The target was an AraC family ligand binding domain-containing protein from Actinomycetes, possibly a single domain of it: MPGGPQIRAWRPPLDGVAEVLHARFGEHAYPMHAHDTWTVLLVDDGAVRYDLDRHERGAFGDLVTLLPPRVPHNGTAARPGGFRKRVLYLEPALLPPRLIGAAVDTPAITDEPLHRLVSSVHKLVRTPGDEAAAEGMLALAVERLRVRLGDRAEAGW

The starting design was a 90-residue minibinder: MIVYVKSAEEFREGVEKAFELLKNVDIEPEYKKEIKERLEKLKELLEEKEEELKEPGKPKPVDLSGLGPGAENLLIAGIAHVEAVKKKKR

Structure prediction before any mutation:
Amino acid sequence: MPGGPQIRAWRPPLDGVAEVLHARFGEHAYPMHAHDTWTVLLVDDGAVRYDLDRHERGAFGDLVTLLPPRVPHNGTAARPGGFRKRVLYLEPALLPPRLIGAAVDTPAITDEPLHRLVSSVHKLVRTPGDEAAAEGMLALAVERLRVRLGDRAEAGW
Amino acid sequence: MIVYVKSAEEFREGVEKAFELLKNVDIEPEYKKEIKERLEKLKELLEEKEEELKEPGKPKPVDLSGLGPGAENLLIAGIAHVEAVKKKKR
Repeated sequence: MPGGPQIRAWRPPLDGVAEVLHARFGEHAYPMHAHDTWTVLLVDDGAVRYDLDRHERGAFGDLVTLLPPRVPHNGTAARPGGFRKRVLYLEPALLPPRLIGAAVDTPAITDEPLHRLVSSVHKLVRTPGDEAAAEGMLALAVERLRVRLGDRAEAGW
Repeated sequence: MIVYVKSAEEFREGVEKAFELLKNVDIEPEYKKEIKERLEKLKELLEEKEEELKEPGKPKPVDLSGLGPGAENLLIAGIAHVEAVKKKKR
């Protein structure tokens, strides 16, 4: 097992994104915590087990995981060898608060086009000069999140 | 941010580890300086709240408004790493 976690983080020049995080962790276990931001999580290697609203969940390869602001969650590697993740922390205003319940109920989204949009944002913000394209991809990702969660919120009343 | 900790020791060790992690992470110098300043203010909060966290027990919430995601994530990573090291050393 590697020693400490490997972390890269920055604030891109991209309105609505409070931070981008790229990280690799071993068999670390995060304490329960709640951010003030929306968390858009991709797990590219390994798998993450987490508790959200007293339900145990998993995050892995094909999923886009949306964790709502101010709802506590934790996280730990679901398999030996740890995990690698990429995260967009979004300002609260980027998604309407009425979607918090839908995200709590079903944080994991199986949606290949959404995964590609989020992955594209990550790729574009690593390279200086691609900010306008990143803004476009973020707008598309946020709109798709809004539609996918909006459908679930209406169905789950 | 709210983070749940079991004791002042866990919180203090997590903050100390966050400073250590900050030295070795891939973060731009200007953002790293900002994160360091926020972690320094966090140490002041520990000193103010030491009595409230004095007794170990069930995890208690600590409200860290204004910390920002960079410092929040390093604190969480620091707490997690200290615990992982303790488990491996037995």

The site combined target strand residues (Ile7 to Trp10, Ala18, Glu19, Phe25, Tyr89) with loops, chiefly those around Pro5 and from Glu27 to Asp36. The binder's first strand made backbone hydrogen bonds to target Met32 and Ala34, while its third helix lay across Glu19, Phe25 and His28 to His33. Its second helix and the preceding loop met the target from Ile7 to Arg11. All structures and outcomes here came from computational prediction, and none was measured in a laboratory. Every swap refers to a binder residue.

With Lys17Gln/Leu42Ala, the binder was predicted to bind the target better. Position 17 in the first helix and position 42 in the second had no lasting contact with the target before or after, so the interface did not explain the gain. An effect on the binder's own fold was possible, but neither swap could be credited alone. Both entered the working design.

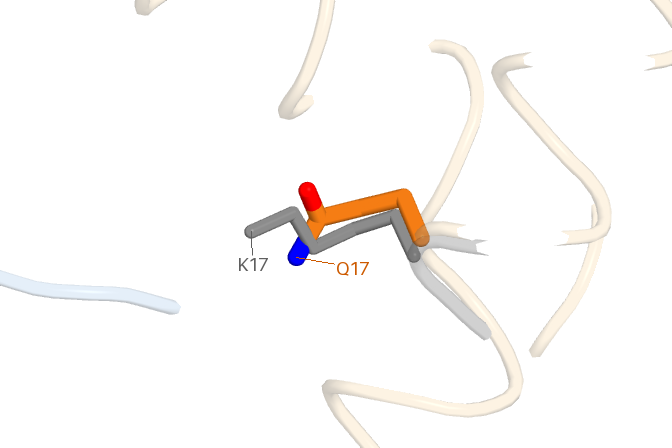
Lys17Gln, with the old side chain in gray and the new one in orange; target residues, blue in these close-ups, are too distant to appear here. These views use one predicted model apiece and draw its polar contacts as dashes; the description keeps to bonds found in a majority of the models.

Ile27Leu/Ala84Met greatly destabilized the modelled complex. In the binder loop, Leu27 rested against target Ala9 as isoleucine had. In the third helix, Ala84 had only grazed target His28, whereas the longer methionine reached both Glu27 and His28. Elsewhere, binder Asp26 lost a backbone hydrogen bond to target Ala9, and binder Arg38 came near the like-charged target Arg11. The two swaps' contributions could not be separated, and neither was kept.

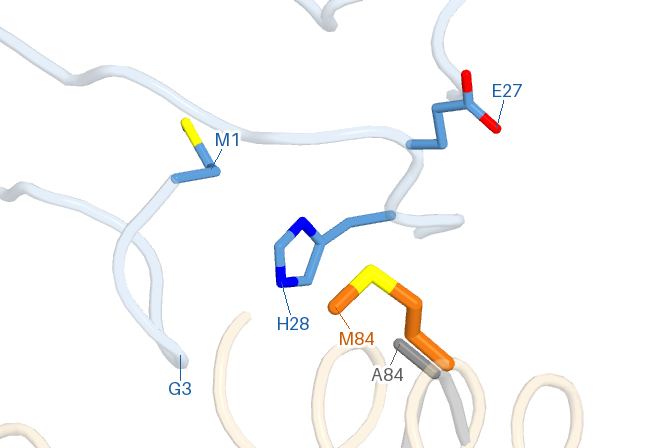
Ala84Met beside target Met1, Gly3, Glu27 and His28.

All told, the Glu72Tyr variant was expected to bind more weakly than the working design. Glu72, in the third helix, had hydrogen-bonded to target His35 while sitting near the negative Asp36. Tyrosine removed that like-charge pairing, lay against His33 and His35, and hydrogen-bonded to the Ala34 backbone. However, binder Met1 lost its contact with His33, suggesting that the bulky ring had displaced a neighbor. Glutamate was retained.

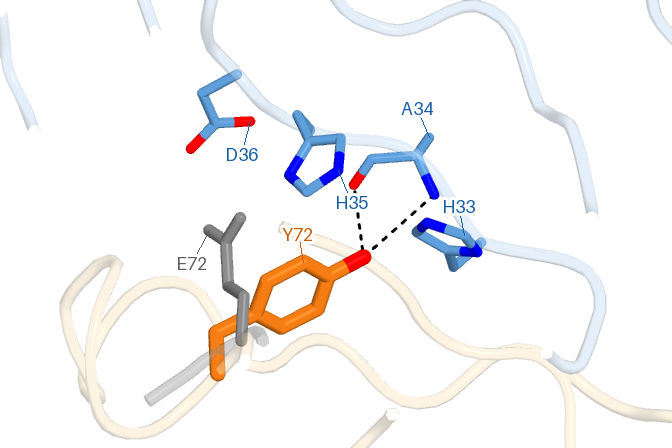
Glu72Tyr with target His33, Ala34, His35 and Asp36.

His81Ala, also in the third helix, sharply worsened predicted binding. The histidine had nestled against target Pro5 and His28 and formed a hydrogen bond with the latter. Alanine, with neither a ring nor a polar group, only brushed His28, and binder Tyr31 also lost contact with target Ala9. The methyl group was probably too small to bridge the two target loops, and His81 stayed.

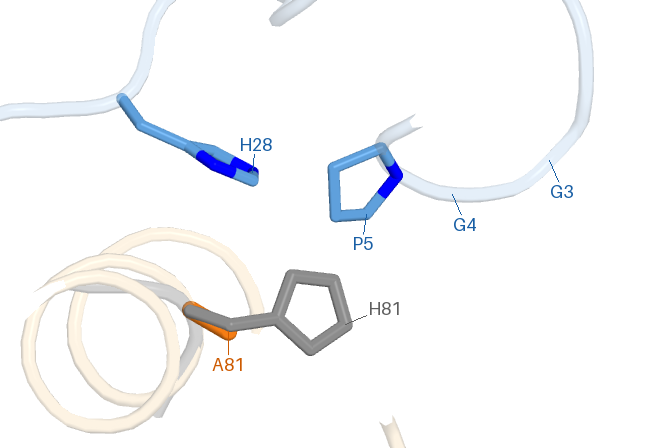
His81Ala with target Gly3, Gly4, Pro5 and His28.

When Ile2Phe/Tyr31Glu was introduced, the binder was predicted to bind far worse. Ile2, in the first strand, had paired through its backbone with target Ala34. Tyr31, in the second helix, had covered target Ala9, Trp10, Arg11 and Glu19 and hydrogen-bonded to Glu19. The variant could not be placed reliably on the target, so its contacts were unknown. Replacing an aromatic ring with a negative charge near Glu19 was a plausible cause, though Phe2 may have contributed. Both swaps were dropped.

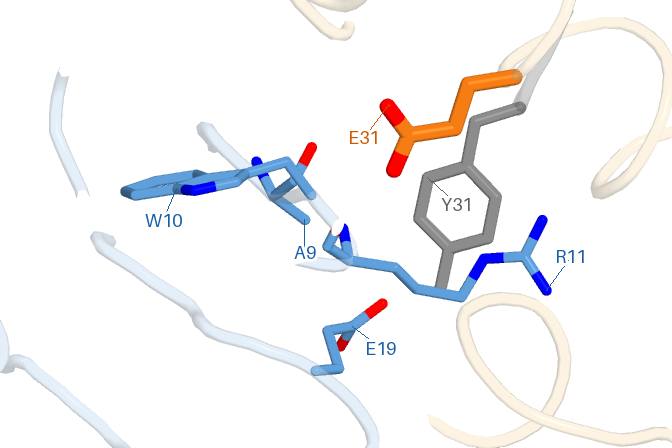
Tyr31Glu, laid onto the earlier design's pose, with target Ala9, Trp10, Arg11 and Glu19.

Asp26Glu left the computed stability of the complex about unchanged. Like aspartate, glutamate at this loop position lay against target Arg8, formed a salt bridge with it, and made backbone hydrogen bonds to Ile7 and Ala9. The flexible arginine could presumably accommodate either length of acidic side chain. The working design kept Asp26.

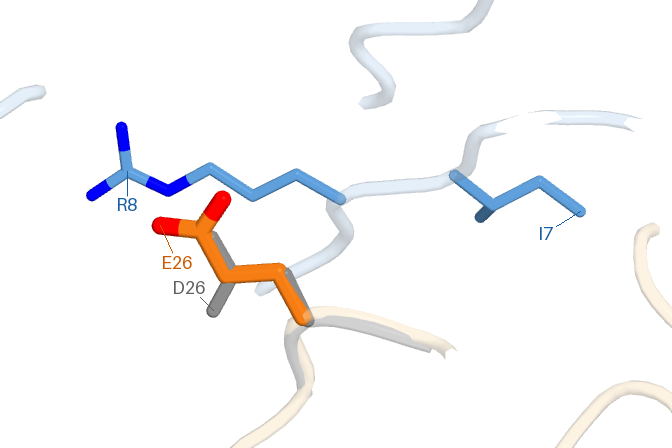
Asp26Glu with target Ile7 and Arg8.

The Tyr31Val variant bound much more weakly in the prediction. Valine held none of the tyrosine's contacts with target Ala9, Trp10, Arg11 or Glu19. The neighboring binder loop also shifted, with Val25 and Asp26 both losing their hold on target Ile7, and binder Met1 no longer hydrogen-bonded to Asp36. New contacts from binder Met1, Ile27 and Pro69 did not compensate. The tyrosine's reach and hydroxyl group appeared to anchor this side of the interface, and it was retained.

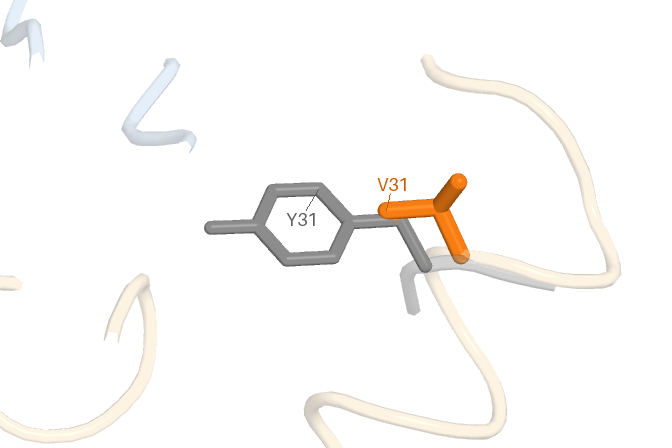
Tyr31Val, with the old binder laid onto the new pose and no target residue near enough to be drawn.

Pro69Ala/Lys88Ile strongly impaired modelled binding. Pro69, in the third helix, had fitted against target Ala18, Glu19 and Tyr89, and alanine kept only the latter two. Farther along that helix, Lys88 had skimmed target Met1, while isoleucine made no persistent contact. Binder Asn73 gained a contact with target Leu21 but lost its hydrogen bond to Glu19. The proline ring may have helped seat the helix, although its effect was not isolated. Neither swap was carried forward.

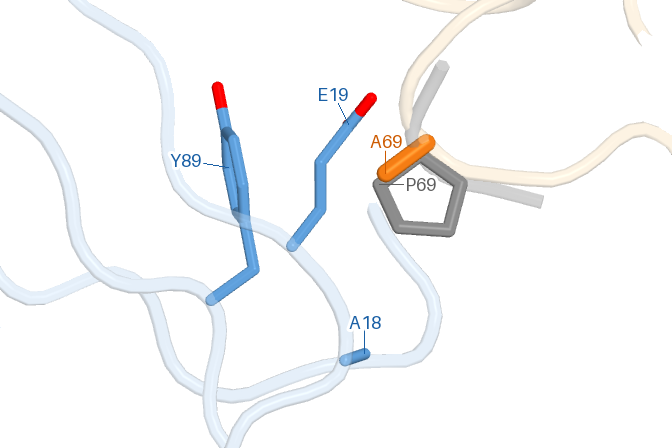
Pro69Ala with target Ala18, Glu19 and Tyr89.

With Ile79Thr, the binder was expected to bind far worse. This third-helix position touched target Pro31 in both designs, but threonine offered the proline ring a smaller, more polar surface. Binder His81 also lost its hydrogen bond to target His28, and Tyr31 its contact with Ala9, although Ala84 settled against His28. Poorer hydrophobic packing may have unsettled the helix. Ile79 remained.

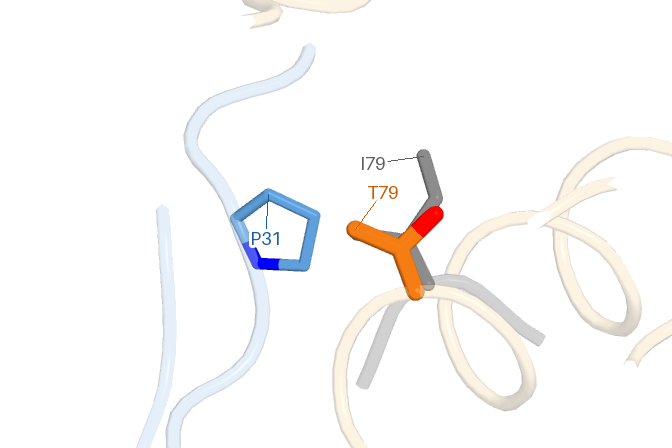
Ile79Thr beside target Pro31.

Gly78Ala stabilized the predicted complex. Neither residue made sustained contact with the target, but alanine favors helical structure more than glycine and may have steadied the third helix. Binder Met1 gained contact with target His35, and Ala84 with His28. The gain came despite the loss of hydrogen bonds from binder Glu72 to His35 and from the Asp26 backbone to Ala9. Ala78 joined Gln17 and Ala42 in the working design.

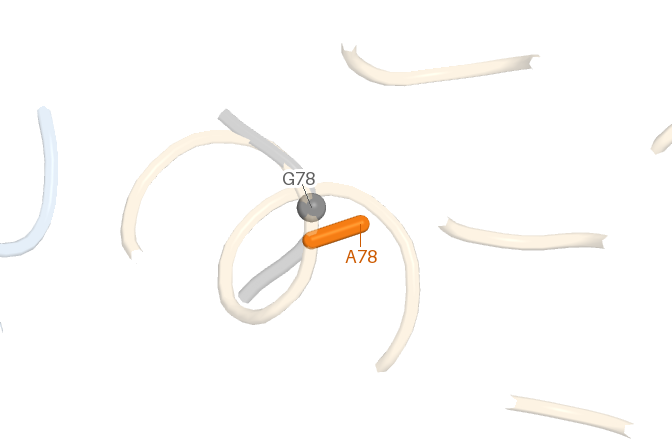
Gly78Ala, with no target residue close enough to be shown.

Overall, the Glu34Ala/Ile76Val variant had much weaker predicted binding. Alanine removed the salt bridge between Glu34, in the second helix, and target Arg11. Val76, in the third helix, still touched target Tyr30, Pro31 and His33, though with less hydrophobic bulk than isoleucine. The lost charge pair, a looser fit or both could have been responsible, and the variant was set aside.

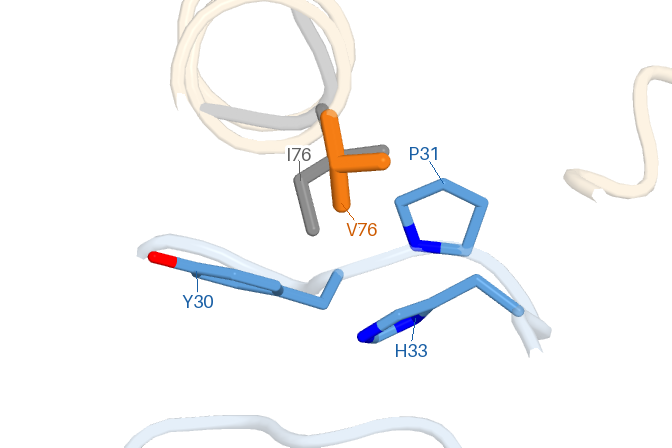
Ile76Val with target Tyr30, Pro31 and His33.

Ala84Arg markedly worsened computed binding. Alanine had rested against target His28, and arginine extended to Glu27 as well, but formed no salt bridge with it. The added contact did not explain the loss. Because the earlier Met84 variant had reached the same residues and also fared badly, long side chains may fit poorly beside this target loop. Ala84 was kept.

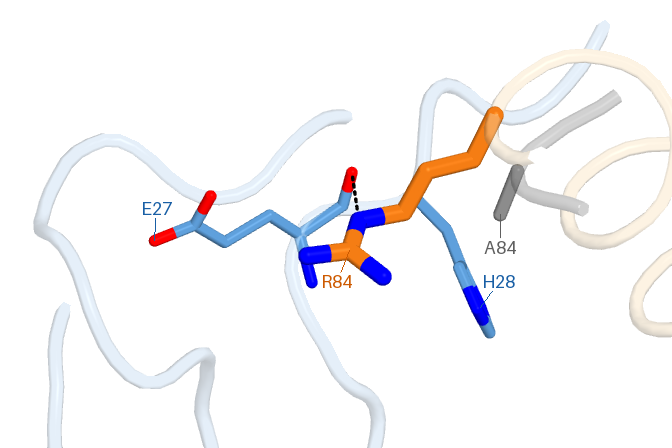
Ala84Arg beside target Glu27 and His28.

When Asp26Glu/Tyr31Leu was made, the binder was predicted to bind far less well. Both positions disengaged from the target, giving up the Ile7 backbone bond, the Arg8 salt bridge and the tyrosine's contacts with Ala9 to Arg11 and Glu19. Binder Ile27 also left target Ala9, and Pro69 left Ala18. Asp26Glu alone had been neutral in an earlier working design, so Tyr31Leu was the likelier cause. As with valine, hydrophobicity alone seemed unable to replace the ring and its hydroxyl. Neither swap was adopted.

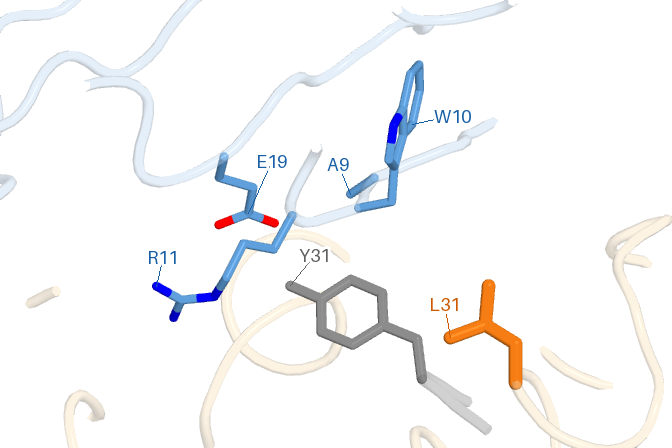
Tyr31Leu with target Ala9, Trp10, Arg11 and Glu19.

Ile2Lys/His81Phe substantially destabilized the modelled complex. Lys2 preserved the backbone hydrogen bond to target Ala34. Phe81 lay against target Gly3, Gly4 and Pro5 but lost the histidine's contact and hydrogen bond with His28. This suggested that position 81 needed a polar ring, although a cost from Lys2 could not be excluded. The working design was unchanged.

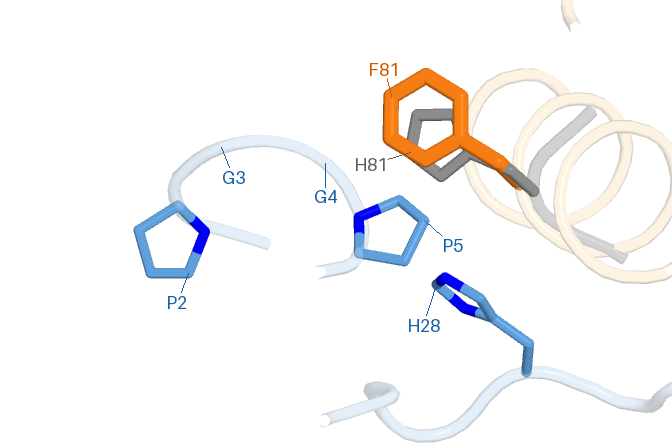
His81Phe with target Pro2, Gly3, Gly4, Pro5 and His28.

The His81Tyr variant was expected to bind much more weakly. Tyrosine touched the same target residues as histidine, Gly4, Pro5 and His28, but made no hydrogen bond to His28, and binder Pro69 lost contact with Ala18. Alanine, phenylalanine and tyrosine had all lacked that bond, suggesting that histidine's compact ring placed a polar atom where the others could not. His81 was retained.

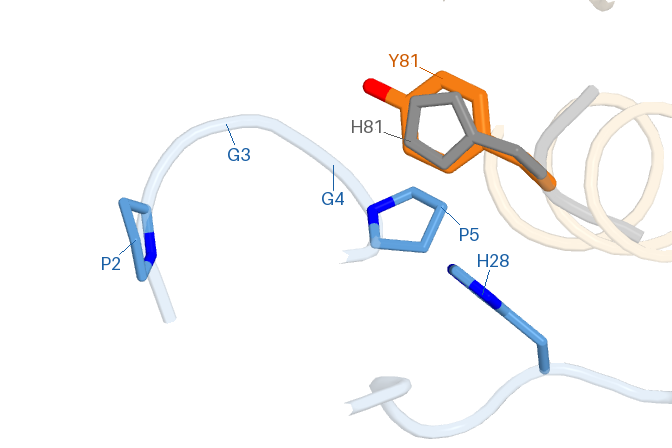
His81Tyr with target Pro2, Gly3, Gly4, Pro5 and His28.

The best design overall carried Lys17Gln/Leu42Ala/Gly78Ala. It was predicted to bind far better than the starting design, with a confidently modelled interface: MIVYVKSAEEFREGVEQAFELLKNVDIEPEYKKEIKERLEKAKELLEEKEEELKEPGKPKPVDLSGLGPGAENLLIAAIAHVEAVKKKKR

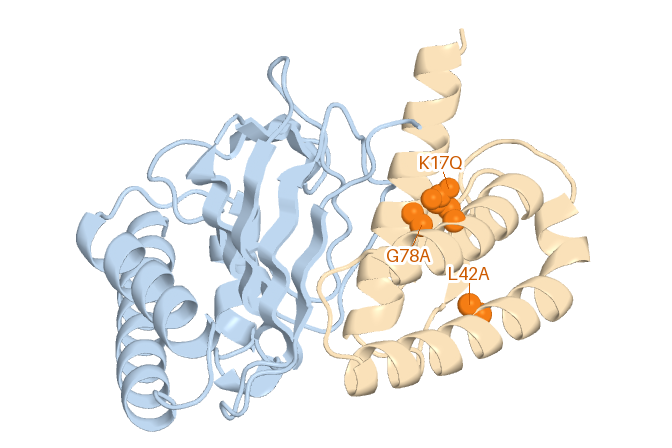
The final complex, with the target in pale blue, the binder in pale orange and the side chains changed from the start as orange spheres.

For this target, the predictions favored preserving the contact residues and refining the scaffold around them, including alanine over glycine at binder position 78. The clearest preferences were for tyrosine at 31, covering target Ala9 to Arg11 and bonding to Glu19; histidine at 81, bridging Pro5 and His28; and hydrophobic isoleucine at 79 against Pro31. Position 26 accepted either acidic residue opposite Arg8, position 72 favored glutamate over tyrosine, and position 84 favored small alanine. Binder Glu34, Pro69 and Ile76 also appeared worth keeping, though they were changed only in pairs, and the first strand's backbone pairing with target Met32 and Ala34 persisted in the best design. The predictions argued against aliphatic replacements for Tyr31, losing the hydrogen bond from His81, polarity at 79, and enlarging side chains at 72 or 84 merely to add contact.